Mutating a minibinder against a phage minor tail protein

The target was a minor tail protein, or possibly one domain of it, from an unclassified tailed phage of the class Caudoviricetes. Its site comprised a helical stretch, several strands and nearby loops, with a mixture of charged and hydrophobic side chains.

Target sequence: MSVIEFKNARGQVRYQPALPDGRRLYSGGEWMLPADVDAWAYQPSLYRSKRRASRRVSWLIAEEFNAAQNQFKAVAK

The binder was an 80-residue miniprotein with three helices and a short C-terminal strand.

Starting sequence: SLYSRLKARAEAAAESTKEDLKSLSGAEKEVKLNALLDTVNSIVAELDSPIDRAILKSAMNKEIARIAGAHGFKLVPANQ

In silico complex, binder last:
């Protein structure tokens, strides 16, 4: 499990969720390689704590383990 | 590149469905939306990486929820 540490212009530490293959979390919930990112359309998703960023990665992996339970159907509201 | 090709197929299927919904009855919309979900699940299953499957499935479920919501539908777990 990994996170990428940043400092913003005010010197505050922020963390970006990252996957072992190098993809990182961006706005809108998109996981992309930094080289593929259109910076005018997407911003890094940054967290104030390493724990929260790591939890976001763990949550994604847990969704795969629950794939059969995460199947959906469309119903009228 | 396998991920990219499969994502493109899933997005094309979603876009085609989005267009088709404009001319369908409510009952036909329900059938079409559920066919899209089945198609996306089949596409996701072609990926070898559990992480790739989770990423694509999450992204497509969000997109389909937006399409469905625009037409008065919501996504619920399949066993409800």
């Amino acid at each position: 499990m990994s996170v990428i540490e940043f400092k913003n212009a005010r010197g505050q530490v922020r963390y970006q969720p990252a996957l072992p293959d190098g993809r990182r979390l961006y706005s809108g919930g998109e996981w992309m390689l930094p080289a593929d990112v259109d910076a005018w359309a997407y911003q890094p998703s940054l967290y104030r704590s390493k724990r929260r960023a790591s939890r976001r990665v763990s949550w994604l992996i847990a969704e795969e383990f629950n794939a059969a339970q995460n199947q959906f159907k469309a119903v009228a509201k | 590149s396998l991920y990219s090709r499969l994502k493109a197929r899933a997005e094309a299927a979603a876009e085609s469905t989005k267009e088709d919904l404009k001319s369908l009855s409510g009952a036909e919309k329900e059938v079409k939306l559920n066919a899209l979900l089945d198609t996306v699940n089949s596409i996701v299953a072609e990926l070898d990486s559990p992480i790739d499957r989770a990423i694509l499935k999450s992204a497509m479920n969000k997109e389909i929820a937006r399409i469905a919501g625009a037409h008065g539908f919501k996504l619920v777990p399949a066993n409800q």

All structures and binding changes described here were computed predictions, not measurements. Each candidate was made from the best design so far, called the reference, and compared with it. The first reference was the starting design, which could not be placed reliably on the target. Mutations always refer to binder residues.

Following Asn34→Tyr/Asn61→Tyr, the complex was predicted to be less stable than with the reference. Two small amides, in the second and third helices, became bulky aromatic rings. Neither position had dependable contacts before or after, so the loss went unexplained, and the pair was dropped.

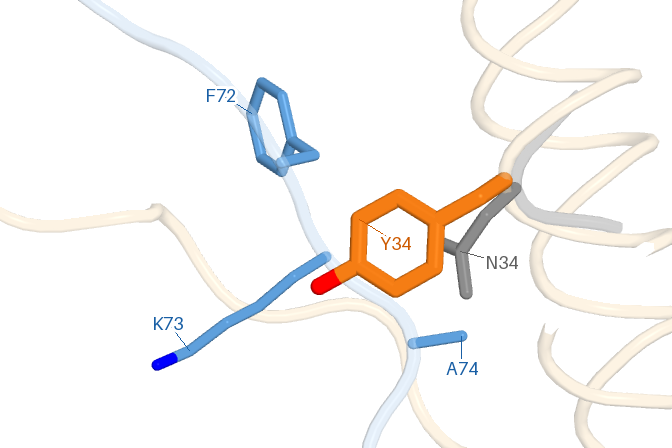
Asn34→Tyr with target Phe72, Lys73 and Ala74, showing the old side chain in gray, the new one in orange and target residues in blue. These views use one predicted model apiece and draw its polar contacts as dashes; the description keeps to bonds found in a majority of the models.

Carrying Ala54→Glu, the complex appeared about as stable as before in the prediction. A negative charge in place of a methyl group on the third helix left the binder's placement uncertain. Ala54 stayed.

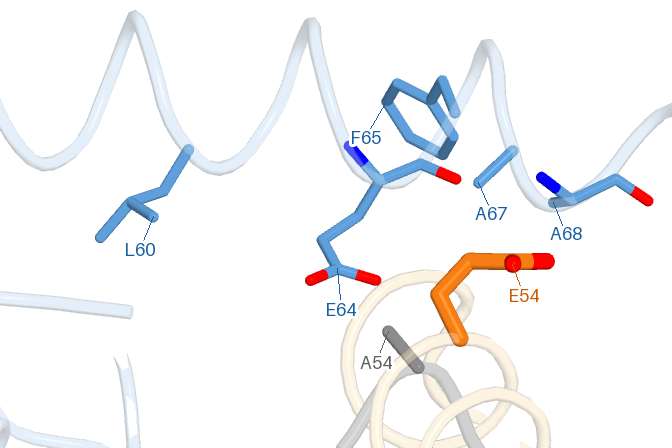
Ala54→Glu with target Leu60, Glu64, Phe65, Ala67 and Ala68.

With Leu37→Ile/Ala45→Ser, affinity was expected to stay roughly level. These second-helix mutations shifted a hydrophobic branch and added a hydroxyl, but no clear binding arrangement emerged, and neither was kept.

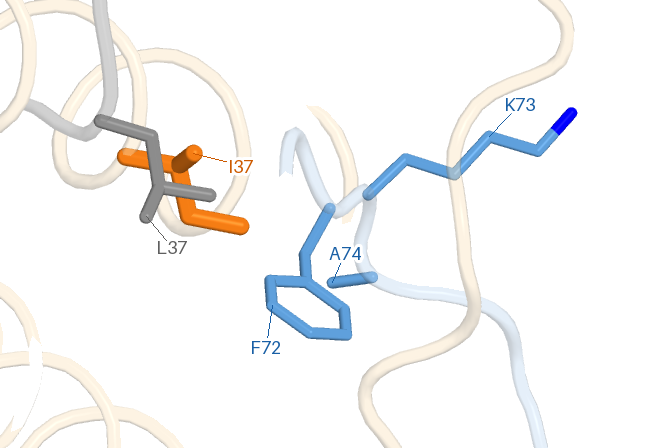
Leu37→Ile with target Phe72, Lys73 and Ala74.

The Glu30→Ala candidate's affinity was estimated to be close to that of the reference. Removing an acidic side chain from the second helix left the interface undefined, and the reference stood.

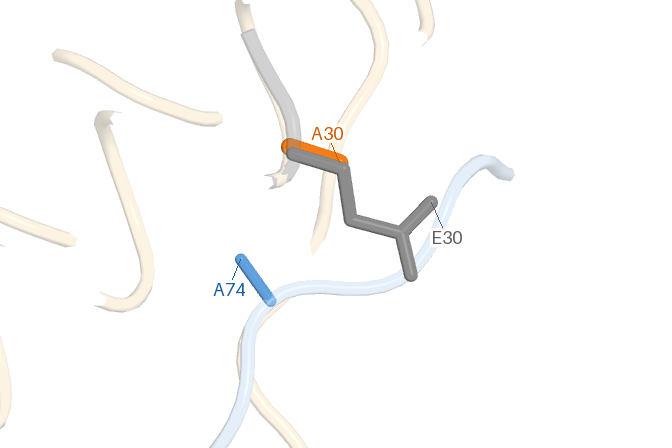
Glu30→Ala with target Ala74.

For Gly69→Asp, computed binding was about on a par with the reference. Where glycine had no assignable contact, the aspartate, late in the third helix, formed a salt bridge with target Lys77. Exposed charge pairs often gain little over staying hydrated, which may explain the result. The mutation was set aside.

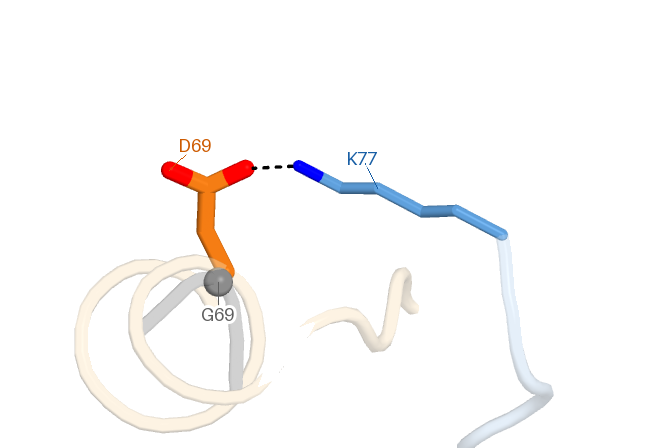
Gly69→Asp with target Lys77.

Next came Asn61→Ser, and predicted binding held steady. Like the asparagine, the shorter polar side chain on the third helix had no reliable contacts to interpret. Asn61 was retained.

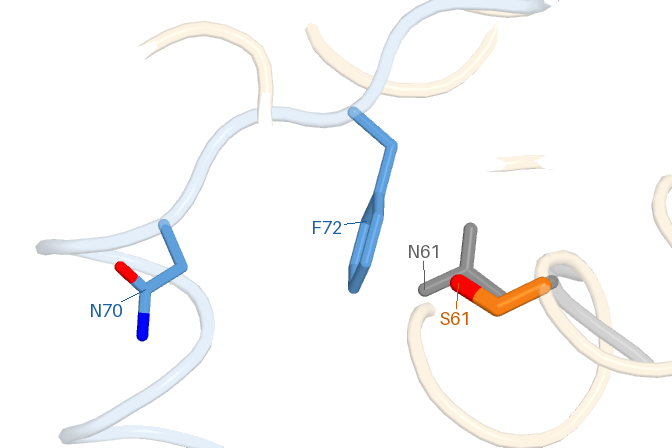
Asn61→Ser with target Asn70 and Phe72.

After Phe73→Leu/Pro77→Gln, the modelled complex was about equally stable. The binder's strand lost an aromatic ring and proline's backbone constraint, yet its position against the target remained unresolved. Neither change went forward.

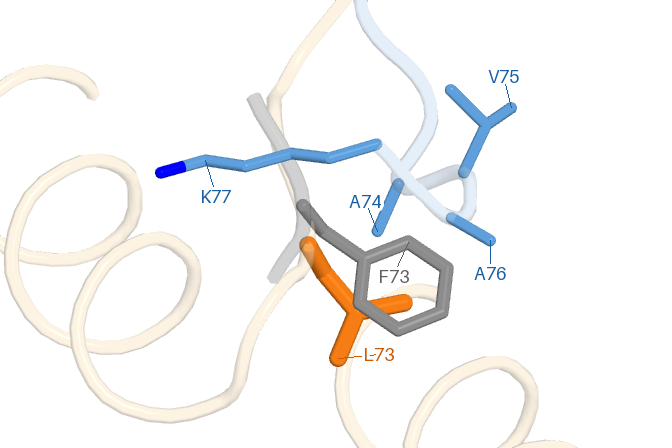
Phe73→Leu with target Ala74, Val75, Ala76 and Lys77.

With Ala8→Lys/Gly69→Asp, the predicted complex looked about as stable as that of the reference. This candidate combined a positive charge on the first helix with the earlier aspartate. Its placement was too uncertain to confirm the salt bridge to target Lys77, and the starting design remained the reference.

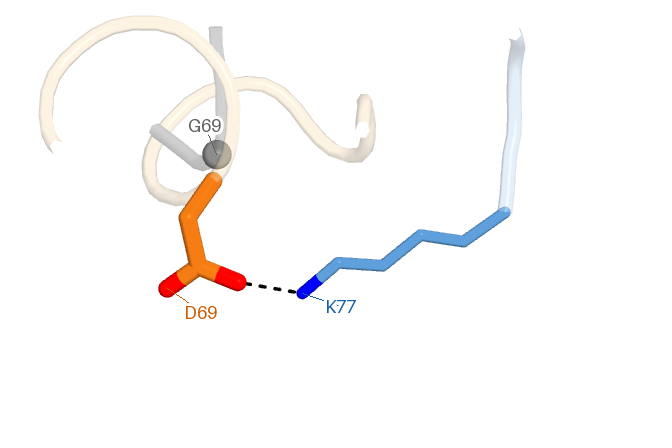
Gly69→Asp, from the double mutation, with target Lys77.

Under Lys57→Met, affinity was expected to change little. Exchanging a long charged side chain on the third helix for a long nonpolar one produced no trustworthy interface, so Lys57 stayed.

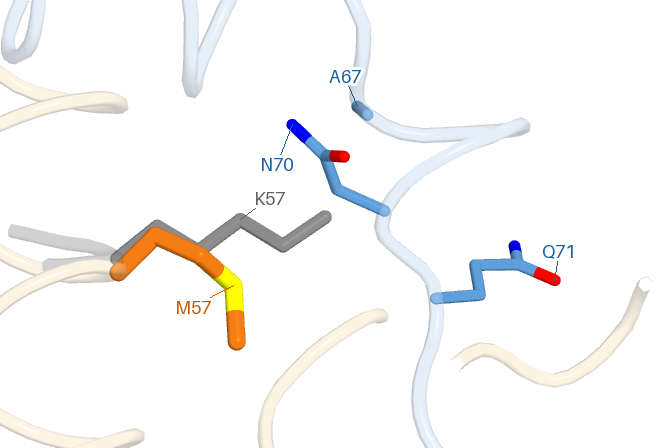
Lys57→Met with target Ala67, Asn70 and Gln71.

The affinity of Ser58→Asn/Ala59→Arg was estimated to be far higher than that of the reference. These neighbours on the third helix went from having no dependable contacts to having well-defined ones. Asn58 hydrogen-bonded to the backbone of target Glu64 and Ala68 and to the Glu64 side chain, while resting against target Ala67 and Ala68. Arg59 formed a salt bridge with target Glu30.

Asparagine reaches farther than serine, and its amide can donate and accept several hydrogen bonds at once. Arginine offers an acidic partner the length and charge that alanine lacks. Together they plausibly fixed the helix against two parts of the target, although neither was tested alone. The pair was carried forward in the new reference.

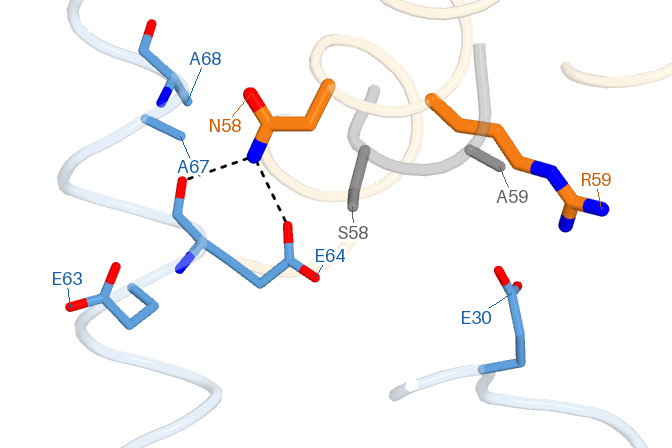
Ser58→Asn/Ala59→Arg with target Glu30, Glu63, Glu64, Ala67 and Ala68.

For Asn58→Lys/Lys74→Glu, the computed result was a large loss of binding. Lys58 gave up the asparagine's hydrogen bonds for a salt bridge with target Glu63, and lay near the like charge of target Arg56. On the binder's strand, Glu74 kept the backbone hydrogen bond to target Val75 and the contact with Lys77, but no longer packed against Val75. Binder Pro50 and Ile51 also changed partners and Tyr3 left target Arg23, suggesting that the binder had shifted. Both mutations were discarded.

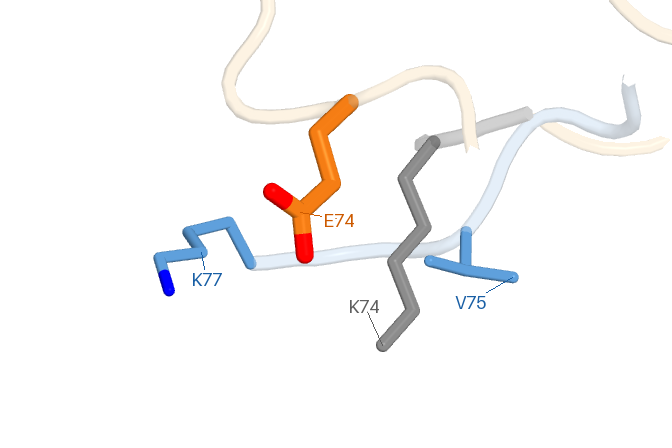
Lys74→Glu with target Val75 and Lys77.

With Ile51→Leu, predicted binding improved over the reference. Near the start of the third helix, isoleucine had touched target Ile61, Glu64 and Phe65, whereas leucine touched only the two hydrophobic residues, Ile61 and Phe65. No new partner accounted for the gain. Leucine branches farther from the backbone and generally suits helices better, so it may have fitted this patch more comfortably. Leu51 joined Asn58 and Arg59 in the reference.

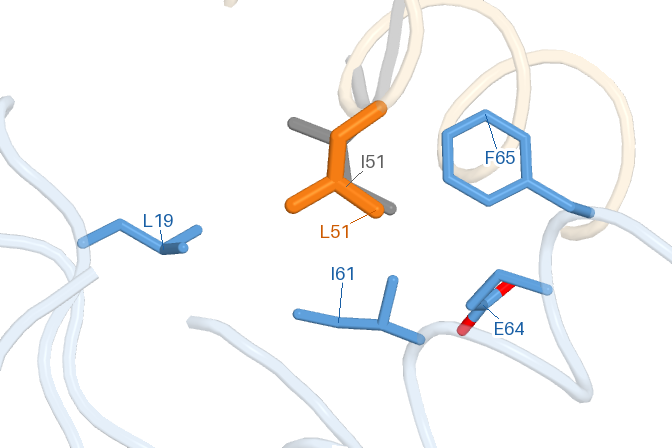
Ile51→Leu with target Leu19, Ile61, Glu64 and Phe65.

Following Asn58→His/Ala78→Gly, the complex was predicted to be far less stable. Histidine lost the asparagine's bonds to the target backbone, instead hydrogen-bonding to target Arg56 and Glu63 and lying against Arg56, Trp59 and Leu60. Binder Leu51 moved from target Ile61 and Phe65 to Leu19. In the binder's tail, Gly78 kept a backbone hydrogen bond to target Gln71 but lost alanine's packing against Phe72 and Lys73. Either mutation could have contributed, and neither was kept.

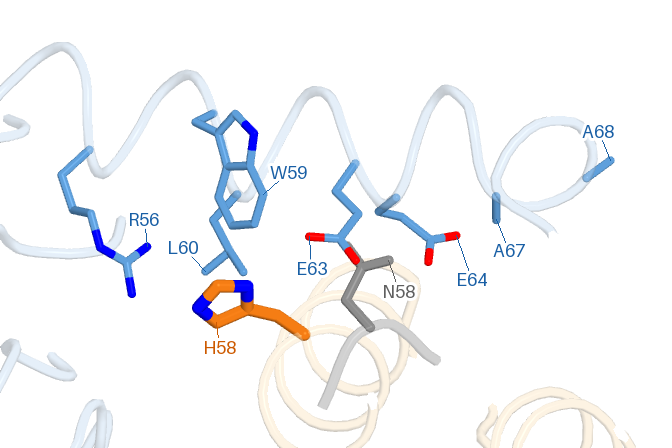
Asn58→His with target Arg56, Trp59, Leu60, Glu63, Glu64, Ala67 and Ala68.

Carrying Ile55→Tyr, the modelled complex appeared much less stable than that of the reference. This third-helix isoleucine had leaned on target Glu64. Tyrosine preserved that contact, reached target Trp31 and hydrogen-bonded to target Glu30, while binder Tyr3 lost touch with target Arg23. The larger ring may have disturbed the surrounding fit, so that the added contacts cost more than they returned. Ile55 stayed.

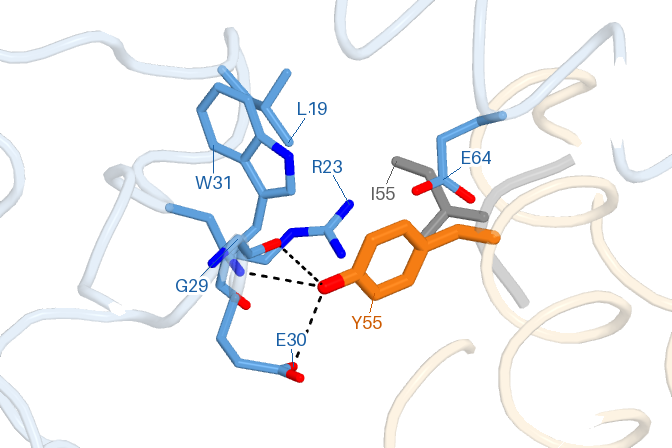
Ile55→Tyr with target Leu19, Arg23, Gly29, Glu30, Trp31 and Glu64.

With Asn58→Lys alone, affinity was expected to fall sharply. A salt bridge to target Glu64 replaced the asparagine's hydrogen bonds and packing, and binder Lys62 gained one with target Glu30. Meanwhile, binder Arg59 lost interactions it had in the reference: a hydrogen bond to the backbone of target Gly29 and its own salt bridge with Glu64. This candidate isolated position 58, and suggested that new charge pairs could not replace a compact amide bonded to the target backbone. It was not adopted.

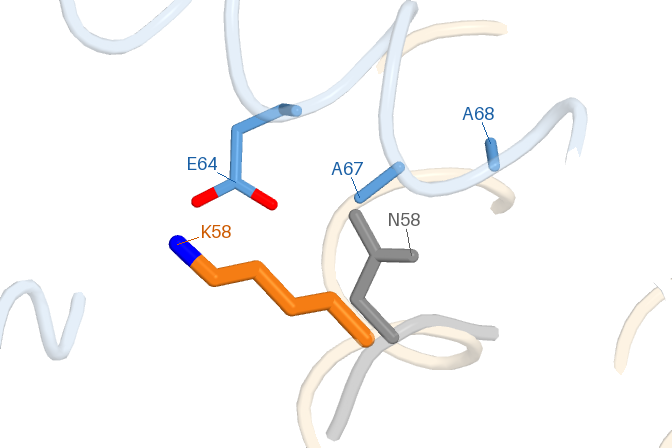
Asn58→Lys with target Glu64, Ala67 and Ala68.

The Pro50→Gln/Ala78→Leu candidate's affinity was estimated to be close to that of the reference. At the start of the third helix, glutamine rested against target Phe65, as proline had. In the tail, Leu78 kept alanine's backbone hydrogen bond to target Gln71 and its contacts with target Phe72 and Lys73, and added packing against Gln71. Both positions seemed to have room for a larger side chain, but the pair brought no clear benefit and was not carried forward.

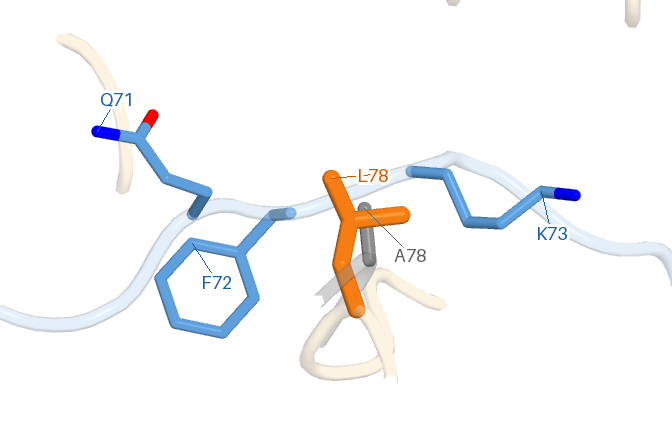
Ala78→Leu with target Gln71, Phe72 and Lys73.

For Tyr3→Phe/Asn58→Ala, computed binding fell far below that of the reference. On the first helix, Tyr3 had rested against target Arg23, but phenylalanine made no lasting contact. Ala58 only grazed target Glu64 and Ala67, and binder Arg59 again lost its bonds to target Gly29 and Glu64. A new contact between binder Asn34 and target Lys73 did not compensate. The missing amide was a likely cause, though the effect of Tyr3→Phe could not be separated from it. The reference stood.

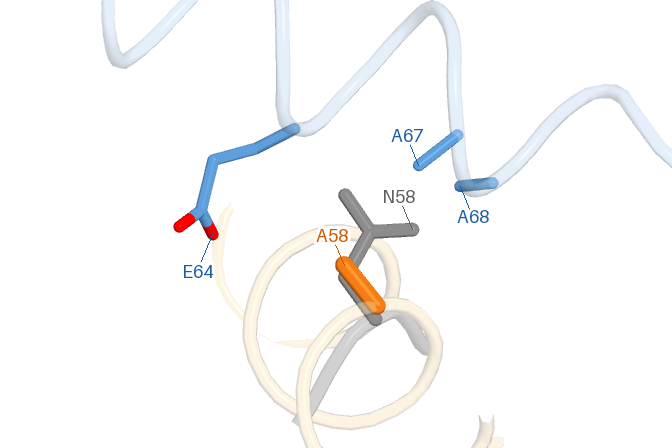
Asn58→Ala with target Glu64, Ala67 and Ala68.

The best design overall was therefore Ile51→Leu/Ser58→Asn/Ala59→Arg. It was predicted to bind far better than the starting design, with a confidently modelled interface.

Final sequence: SLYSRLKARAEAAAESTKEDLKSLSGAEKEVKLNALLDTVNSIVAELDSPLDRAILKNRMNKEIARIAGAHGFKLVPANQ

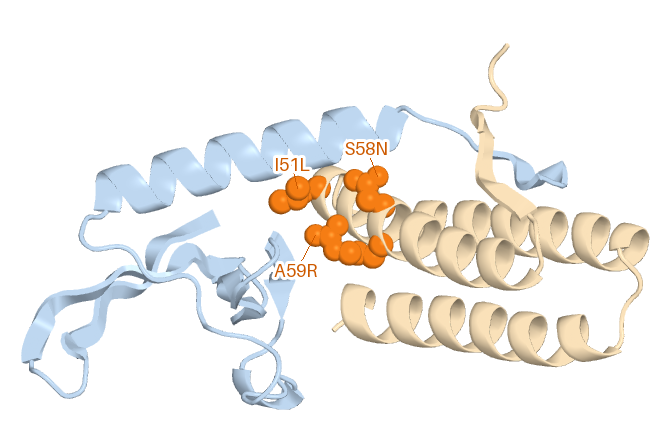
The whole final complex, with the target in pale blue, the binder in pale orange and the side chains of Leu51, Asn58 and Arg59 as orange spheres.

The predictions favored a binder that laid its third helix against the target's helix. At position 58 they preferred asparagine, whose amide bonded to the backbone of target Glu64 and Ala68. Beside it, the long, positive Arg59 bridged target Glu30 and Glu64. Leucine was preferred to isoleucine at position 51, facing target Ile61 and Phe65, with the binder's compact nonpolar Pro50, Ala54 and Ile55 packing nearby.

The favored design also paired its C-terminal strand and flanking loops with the target's strand, through backbone hydrogen bonds from binder Gly72, Lys74, Val76 and Ala78. Hydrophobic Leu33, Leu37, Phe73 and Leu75 of the binder covered that target strand, and Tyr3 met target Arg23, although none of these roles was tested by a single mutation. The predictions argued against bulky tyrosine at position 55, the paired tyrosines at 34 and 61, and every candidate that replaced Asn58, even when new salt bridges or hydrogen bonds came in exchange.